# Redesigning a nanobody against a GCN5 family acetyltransferase

Target acetyltransferase: MNQADTFSYRTKDLVIELATPEDYERVGELTAQSYFAAGHFETPEDSYLQFVRKVRERAEQAEIYVVRREAKIVGSMTLIQIGSDYADIALPGELEIRMLSVDPAAQRGGIGRAMVGATIERARSLPGINAVSLTTGSTWHSARALYESMDFVHVPQRDWVVPGTDISLVVYARKL

Starting nanobody: EVQLVESGGGLVQAGGSLRLSCVASGITIRYSLMAWYRQPPGNERDWVATIQATYKRYADSVKGRFTVSRDNAKNTLYLQMNSLEPEDTATYYCWDGRYKIWGQGTLVTVSS

The predicted pose of the binder on its target:
Amino acid sequence: MNQADTFSYRTKDLVIELATPEDYERVGELTAQSYFAAGHFETPEDSYLQFVRKVRERAEQAEIYVVRREAKIVGSMTLIQIGSDYADIALPGELEIRMLSVDPAAQRGGIGRAMVGATIERARSLPGINAVSLTTGSTWHSARALYESMDFVHVPQRDWVVPGTDISLVVYARKL
Amino acid sequence: EVQLVESGGGLVQAGGSLRLSCVASGITIRYSLMAWYRQPPGNERDWVATIQATYKRYADSVKGRFTVSRDNAKNTLYLQMNSLEPEDTATYYCWDGRYKIWGQGTLVTVSS
């Protein structure tokens, strides 16, 4: 039995669970819209934004989660271990969060915090995992504050710039 | 013991082609964002191309002429360079984004 199929996380009125194929189009739209709204892309047709929409392919190598409030998807994230084509910064023993997105219409209610909390719980259930890691933009102050409030620590020696861009990414990690 | 070793550089006439190789050891390149950079003589290192999963991206100056690819069985990253111009003269470096390591470089000289 696949352990991811039985994992769910509930807090207040939110349910965080593994995406099913019926969710993939909505996940792709939410993720691409969130990335475009962050202001790093000139057009929604950017090839990287089309890449993040390929959710079915990503689901073959990563765990994709949705956050539901009253059956409506209000957020999504992708959890990745080393050995996946989709890992950016994961080292052995790390569970990496990528593509964490919250529907702008549902910004209230701590959805981002709930997703990070679910990730920590999932990481504890995985053999060989002892930390959670992620990147975020160096100027994305509310995301950084959220992670710091949840005991993530900035690891400056791992910071990097996305090749061929001016996008500066800072690395955060949290020991379990 | 993670190591990247580039090869395939040399002297080539303008309009010619070369294929560069970057052999990795101590890591499995299939699972990394990988990139090619180049450093023209007396200048800073410039980004050339990136590959991650199926995603590929190129600097405008090489788009349409260069192709990045990899062979997972050989743990090798490639840069196919066609229609070379004297401005492509540089030392070419392979870079791994997971461990933030560089190869030693391979020199490409394009003569007019």

The site spans the target's helical Ser47, Tyr48 and Phe51 and its loops at Ile82–Pro92 and Asp159–Thr165. Numbering is sequential along each chain, not by an antibody scheme. All structures, and all effects on binding, are computed rather than measured. Each variant is compared with its parent, the best design so far.

## Tyr31→Arg + Ala53→Thr + Tyr55→Ile + Arg57→Tyr

Problem: Binder Tyr31 touches target Gly83 and Ser84, Ala53 meets target Phe51 and Asp85, Tyr55 covers the helical patch, and Arg57 hydrogen-bonds to target Gly164's backbone. What do these replacements do to predicted binding?

Solution: They impair it greatly. Arg31 forms a salt bridge with target Asp85, but Thr53 loses that aspartate, Ile55 loses target Phe51, and Tyr57 finds no stable partner. These CDR2 losses may outweigh the gain.

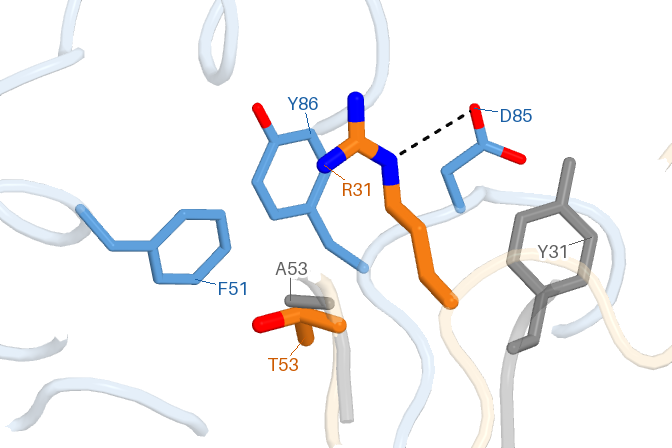
Tyr31→Arg + Ala53→Thr near target Phe51, Asp85 and Tyr86, with the old binder overlaid on the new pose (old side chains gray, new orange, target blue). The close-ups each come from a single predicted structure, whose polar contacts are dashed; only those that persist from model to model count as bonds in the text.

## Thr54→Ile + Arg98→Ser

Problem: Binder Thr54 grazes target Phe51, while Arg98 rests against target Ile82 and hydrogen-bonds to target Ala90's backbone. Can this pair be regarded as beneficial?

Solution: No, it is predicted to be detrimental. Ile54 settles against target Phe51, but Ser98 only brushes the loop, probably being too short to replace arginine.

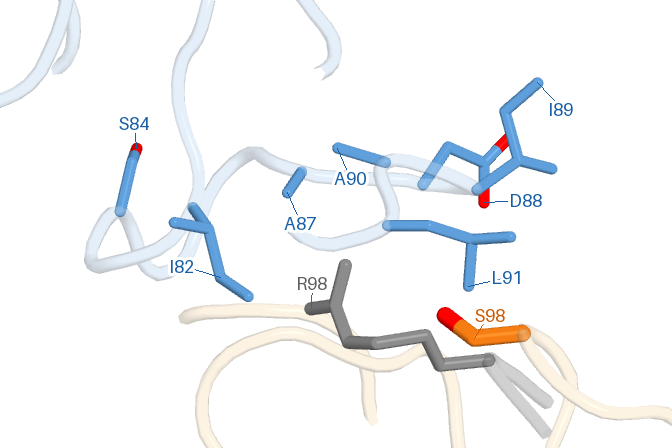
Arg98→Ser beside target Ile82, Ser84 and Ala87–Leu91.

## Tyr31→Phe + Arg57→Lys

Problem: Binder Tyr31 lies against target Gly83 and Ser84, and Arg57 bonds to target Gly164. Is this variant predicted to strengthen or weaken binding?

Solution: Neither; it stays about the same. Phe31 shifts to target Phe51, Asp85 and Tyr86. Lys57, also a long, positive donor, preserves the backbone bond.

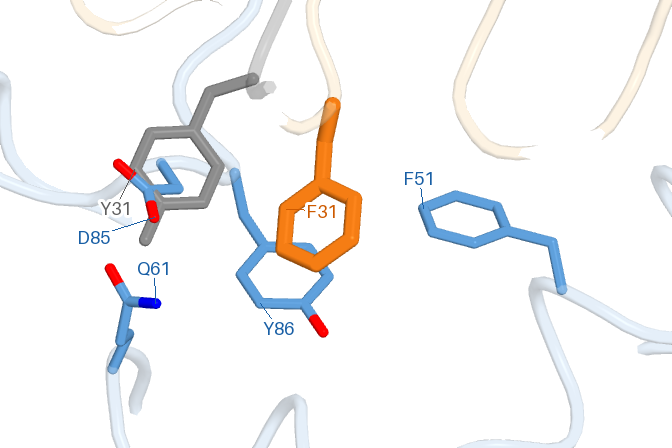
Tyr31→Phe near target Phe51, Gln61, Asp85 and Tyr86, with the old binder overlaid on the new pose.

## Leu33→Asn + Tyr55→Ala + Arg57→Ser + Gly97→Lys

Problem: Binder Leu33 contacts target Trp160 and Pro163, Tyr55 covers the helix, Arg57 bonds to target Gly164, and Gly97 skims target Asp88. How is predicted binding affected?

Solution: Very negatively, and the complex cannot be modelled reliably. Stripping nonpolar surface from two patches is a plausible cause, though no single replacement can be blamed.

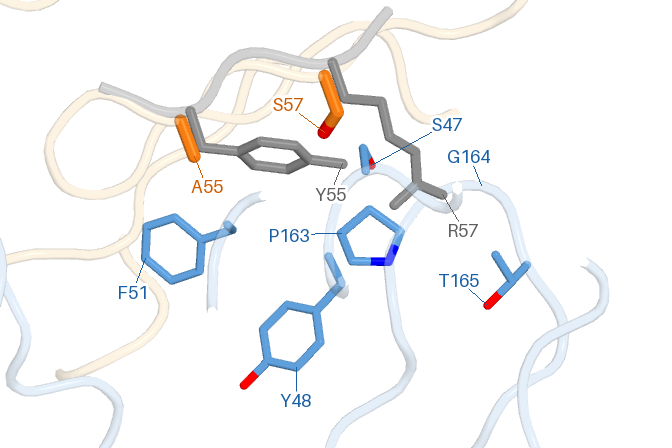
Tyr55→Ala + Arg57→Ser with target Ser47, Tyr48, Phe51 and Pro163–Thr165.

## Tyr31→Ser + Lys100→Asn

Problem: Binder Tyr31 touches target Gly83 and Ser84, and Lys100 leans on target Trp160. Does this pair improve the binder?

Solution: It appears not; predicted binding hardly changes. Ser31 hydrogen-bonds to target Asp85, and Asn100 to target Asp159's backbone. These gains may offset losses, including binder Arg30's salt bridge with target Asp85.

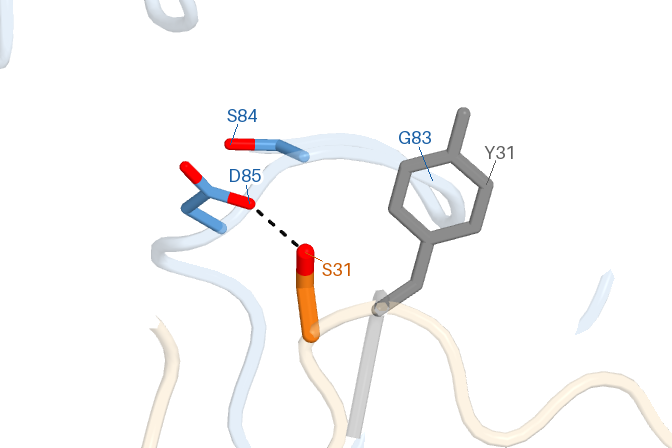
Tyr31→Ser beside target Gly83, Ser84 and Asp85.

## Tyr31→Arg

Problem: Here binder Tyr31, against target Gly83 and Ser84, changes alone. What does that do to predicted binding?

Solution: It leaves it essentially unchanged. Arg31 only grazes target Asp85. Position 31 seems tolerant, so the first variant's decline probably involved its CDR2 replacements.

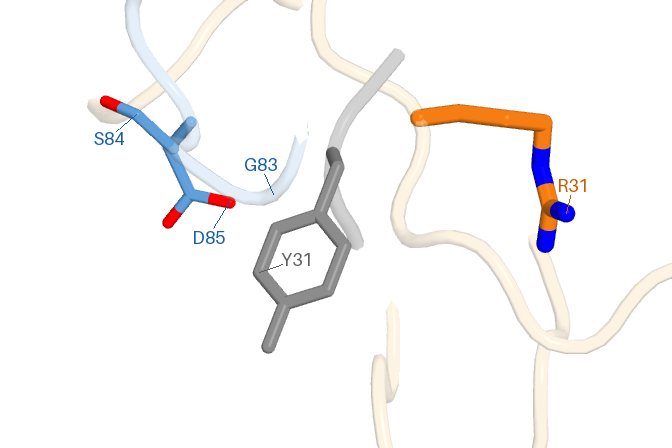
Tyr31→Arg beside target Gly83, Ser84 and Asp85.

## Tyr55→Phe + Arg98→Glu

Problem: Binder Tyr55 covers target Ser47, Tyr48 and Phe51, while Arg98 holds target Ile82 and Ala90. Are these replacements beneficial?

Solution: No, they are computed to be detrimental. Phe55 retains the helix contacts, whereas Glu98 scarcely reaches its partners. Glutamate cannot donate arginine's hydrogen bond and adds negative charge near an acidic loop, making it the likelier cause.

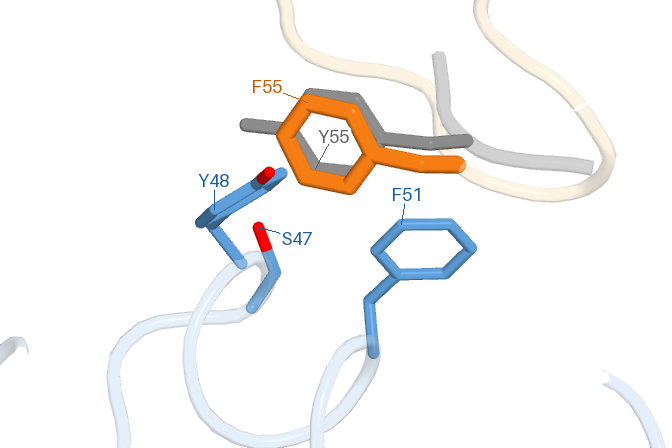
Tyr55→Phe against target Ser47, Tyr48 and Phe51.

## Ala35→Leu + Trp95→Tyr

Problem: Binder Ala35 and Trp95 both meet target Pro163, and Trp95 also touches target Trp160. Should this variant strengthen or weaken binding?

Solution: It is predicted to weaken it sharply, and no dependable binding arrangement emerges. Leucine may crowd the proline, while tyrosine offers it a smaller ring surface.

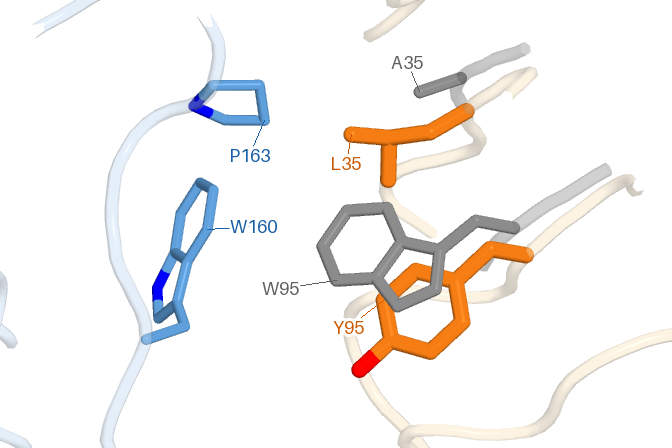
Ala35→Leu + Trp95→Tyr with target Trp160 and Pro163.

## Gly97→Leu

Problem: Binder Gly97, in CDR3, makes only glancing contact with target Asp88. How does leucine affect predicted binding?

Solution: Positively. Leu97 nestles against target Asp88, Ile89 and Trp160, apparently filling a gap between the two loops with nonpolar surface. Binder Lys100 trades target Trp160 for backbone bonds to target Gln157 and Asp159. This variant becomes the parent.

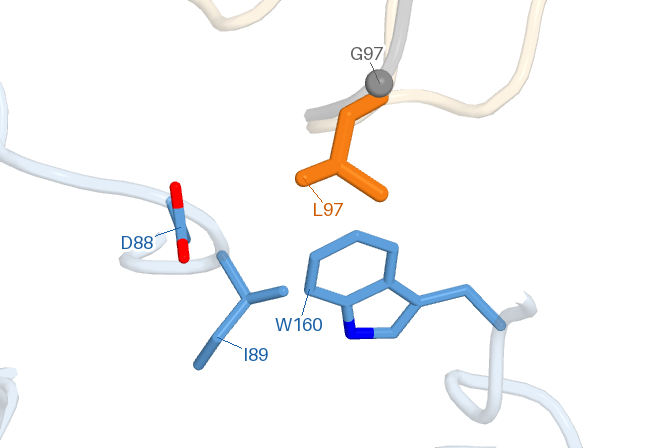
Gly97→Leu among target Asp88, Ile89 and Trp160.

## Leu97→Ile + Lys100→Arg

Problem: Binder Leu97 spans both target loops, and Lys100 bonds to the backbone of target Gln157 and Asp159. Is the binder improved?

Solution: It appears not; predicted binding worsens greatly. Arg100 bonds to the backbone of target Arg158 and Asp159, but Ile97 retains only target Trp160. Isoleucine branches closer to the backbone and may fit the gap poorly, though arginine could share the blame.

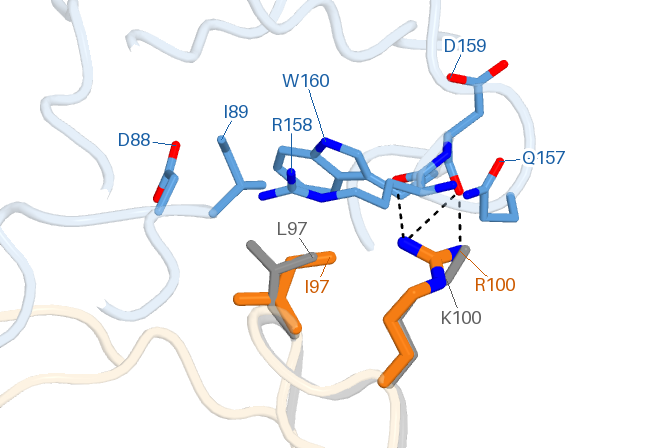
Leu97→Ile + Lys100→Arg with target Asp88, Ile89 and Gln157–Trp160.

## Ala53→His + Leu97→Ala

Problem: Binder Ala53 sits against target Phe51, Asp85 and Tyr86, and Leu97 against target Asp88, Ile89 and Trp160. What happens to predicted binding?

Solution: It is severely impaired. His53 loses target Asp85, and Ala97 keeps only target Trp160. Histidine may be too bulky for its niche, and alanine too short to link the loops.

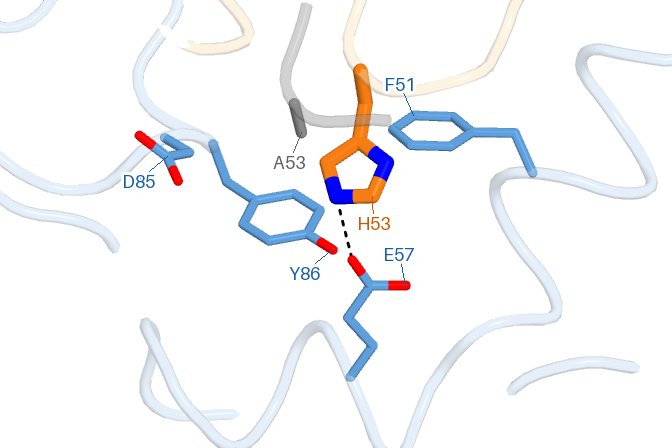
Ala53→His near target Phe51, Glu57, Asp85 and Tyr86.

## Ser32→Thr + Lys100→Gln

Problem: Binder Ser32 has no lasting target contact, while Lys100 bonds to target Gln157 and Asp159. Can this pair be considered beneficial?

Solution: Yes, by prediction. Thr32 brushes target Ala87, and Gln100 bonds to the backbone of target Arg158 and Asp159. A neutral amide may suit the neighborhood of that arginine, but these modest contact changes do not fully explain the gain. Both replacements carry forward.

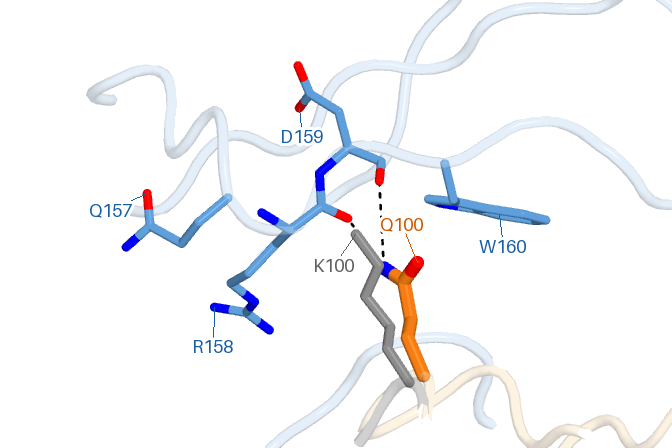
Lys100→Gln beside target Gln157–Trp160.

## Ile29→Ser + Arg30→Ser + Tyr31→Gly + Thr54→Ser

Problem: Binder Ile29 has no regular partner, Arg30 forms a salt bridge with target Asp85, Tyr31 touches target Gly83 and Ser84, and Thr54 grazes target Phe51 and Lys54. Will predicted binding strengthen or weaken?

Solution: It strengthens. Ser29 meets target Ile82, while Ser30 and Thr32 bond to the backbone of target Gly83 and Asp88, respectively. Gly31 and Ser54 make only light contacts. Smaller residues may let CDR1 settle closer, though the credit belongs to the group. All four enter the parent.

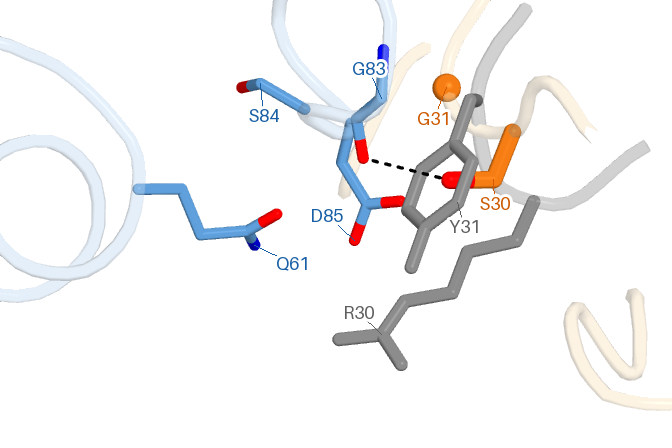
Arg30→Ser + Tyr31→Gly near target Gln61, Gly83, Ser84 and Asp85.

## Thr32→Asn + Arg98→Asn

Problem: Binder Thr32 bonds to target Asp88's backbone. Arg98 rests on target Ile82 and Ala90 and bonds to the backbone of target Ala87 and Ala90. How is predicted binding affected?

Solution: Negatively. Asn32 loses threonine's bond. Asn98 bonds to target Asp88 and Ala90 but gives up arginine's packing, and binder Leu33 loses target Trp160 and Pro163. Either replacement could be responsible.

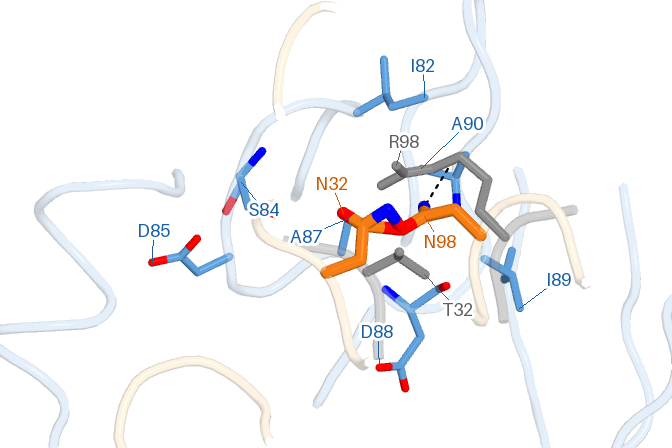
Thr32→Asn + Arg98→Asn with target Ile82, Ser84, Asp85 and Ala87–Ala90.

## Ser30→Ala

Problem: Binder Ser30 hydrogen-bonds to target Gly83's backbone. Does alanine improve the binder?

Solution: It appears not; predicted binding is about the same, so the parent stays. Ala30 merely skims target Gly83 and Ser84, suggesting the bond is dispensable.

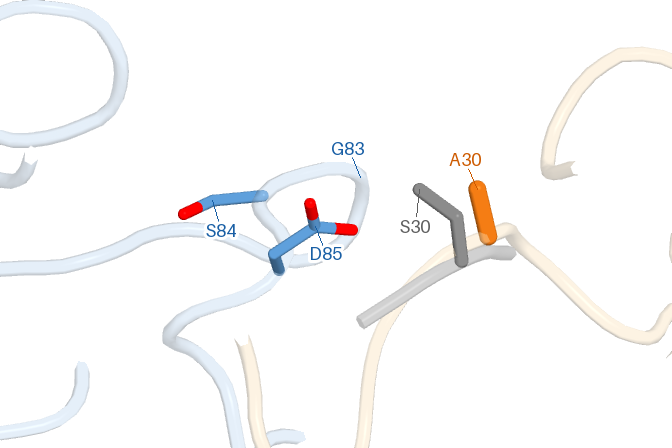
Ser30→Ala beside target Gly83, Ser84 and Asp85.

## Ser54→Asp

Problem: Binder Ser54 lightly touches target Phe51, Lys54 and Glu57. What does aspartate do to predicted binding?

Solution: It leaves it about level, and is not kept. Asp54 forms a salt bridge with target Lys54, perhaps offset by the cost of shedding water or by nearby target Glu57.

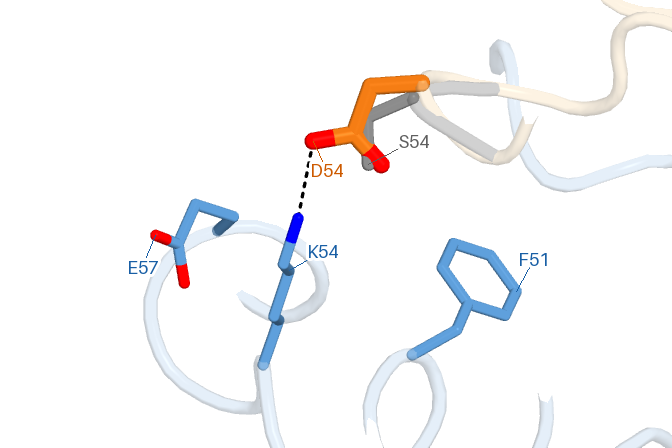
Ser54→Asp near target Phe51, Lys54 and Glu57.

## The resulting design

The best design carries Ile29→Ser + Arg30→Ser + Tyr31→Gly + Ser32→Thr + Thr54→Ser + Gly97→Leu + Lys100→Gln. It is predicted to bind far better than the starting nanobody, with a confidently modelled interface.

Final nanobody: EVQLVESGGGLVQAGGSLRLSCVASGITSSGTLMAWYRQPPGNERDWVATIQASYKRYADSVKGRFTVSRDNAKNTLYLQMNSLEPEDTATYYCWDLRYQIWGQGTLVTVSS

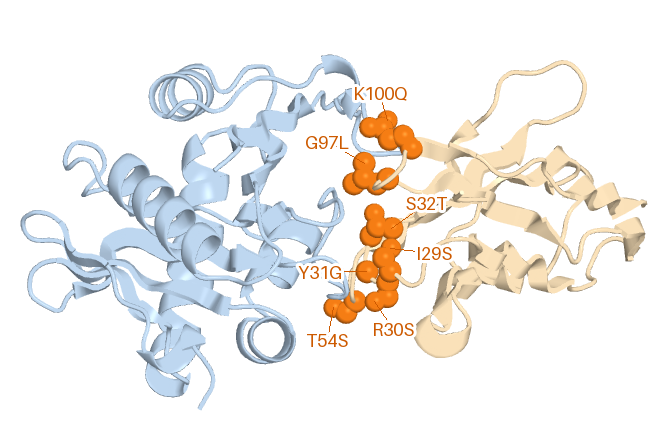
The whole final complex, target pale blue and binder pale orange, with side chains that differ from the start as orange spheres.

## What this target wants

The predictions favor leucine at binder position 97, linking target Asp88 and Ile89 to Trp160; this is the one gain isolated by a single replacement. They also favor keeping binder Leu33, Ala35, Trp47 and Trp95 around target Pro163, with small Ala53 and aromatic Tyr55 against target Phe51.

Along the target's loops, the favored designs bond to the backbone through binder Thr32, Gln100, a long donor at 57 and Arg98. Every variant replacing that arginine fares worse, although each carries a second change. Small residues at binder positions 29–31 are favored as a group.

The predictions argue against variants that enlarge binder positions 35 or 53, remove the ring at 55, or put isoleucine or alanine at 97, though all were tested in combinations. Salt bridges from binder positions 30 and 54 appear optional, and close fit seems to matter more.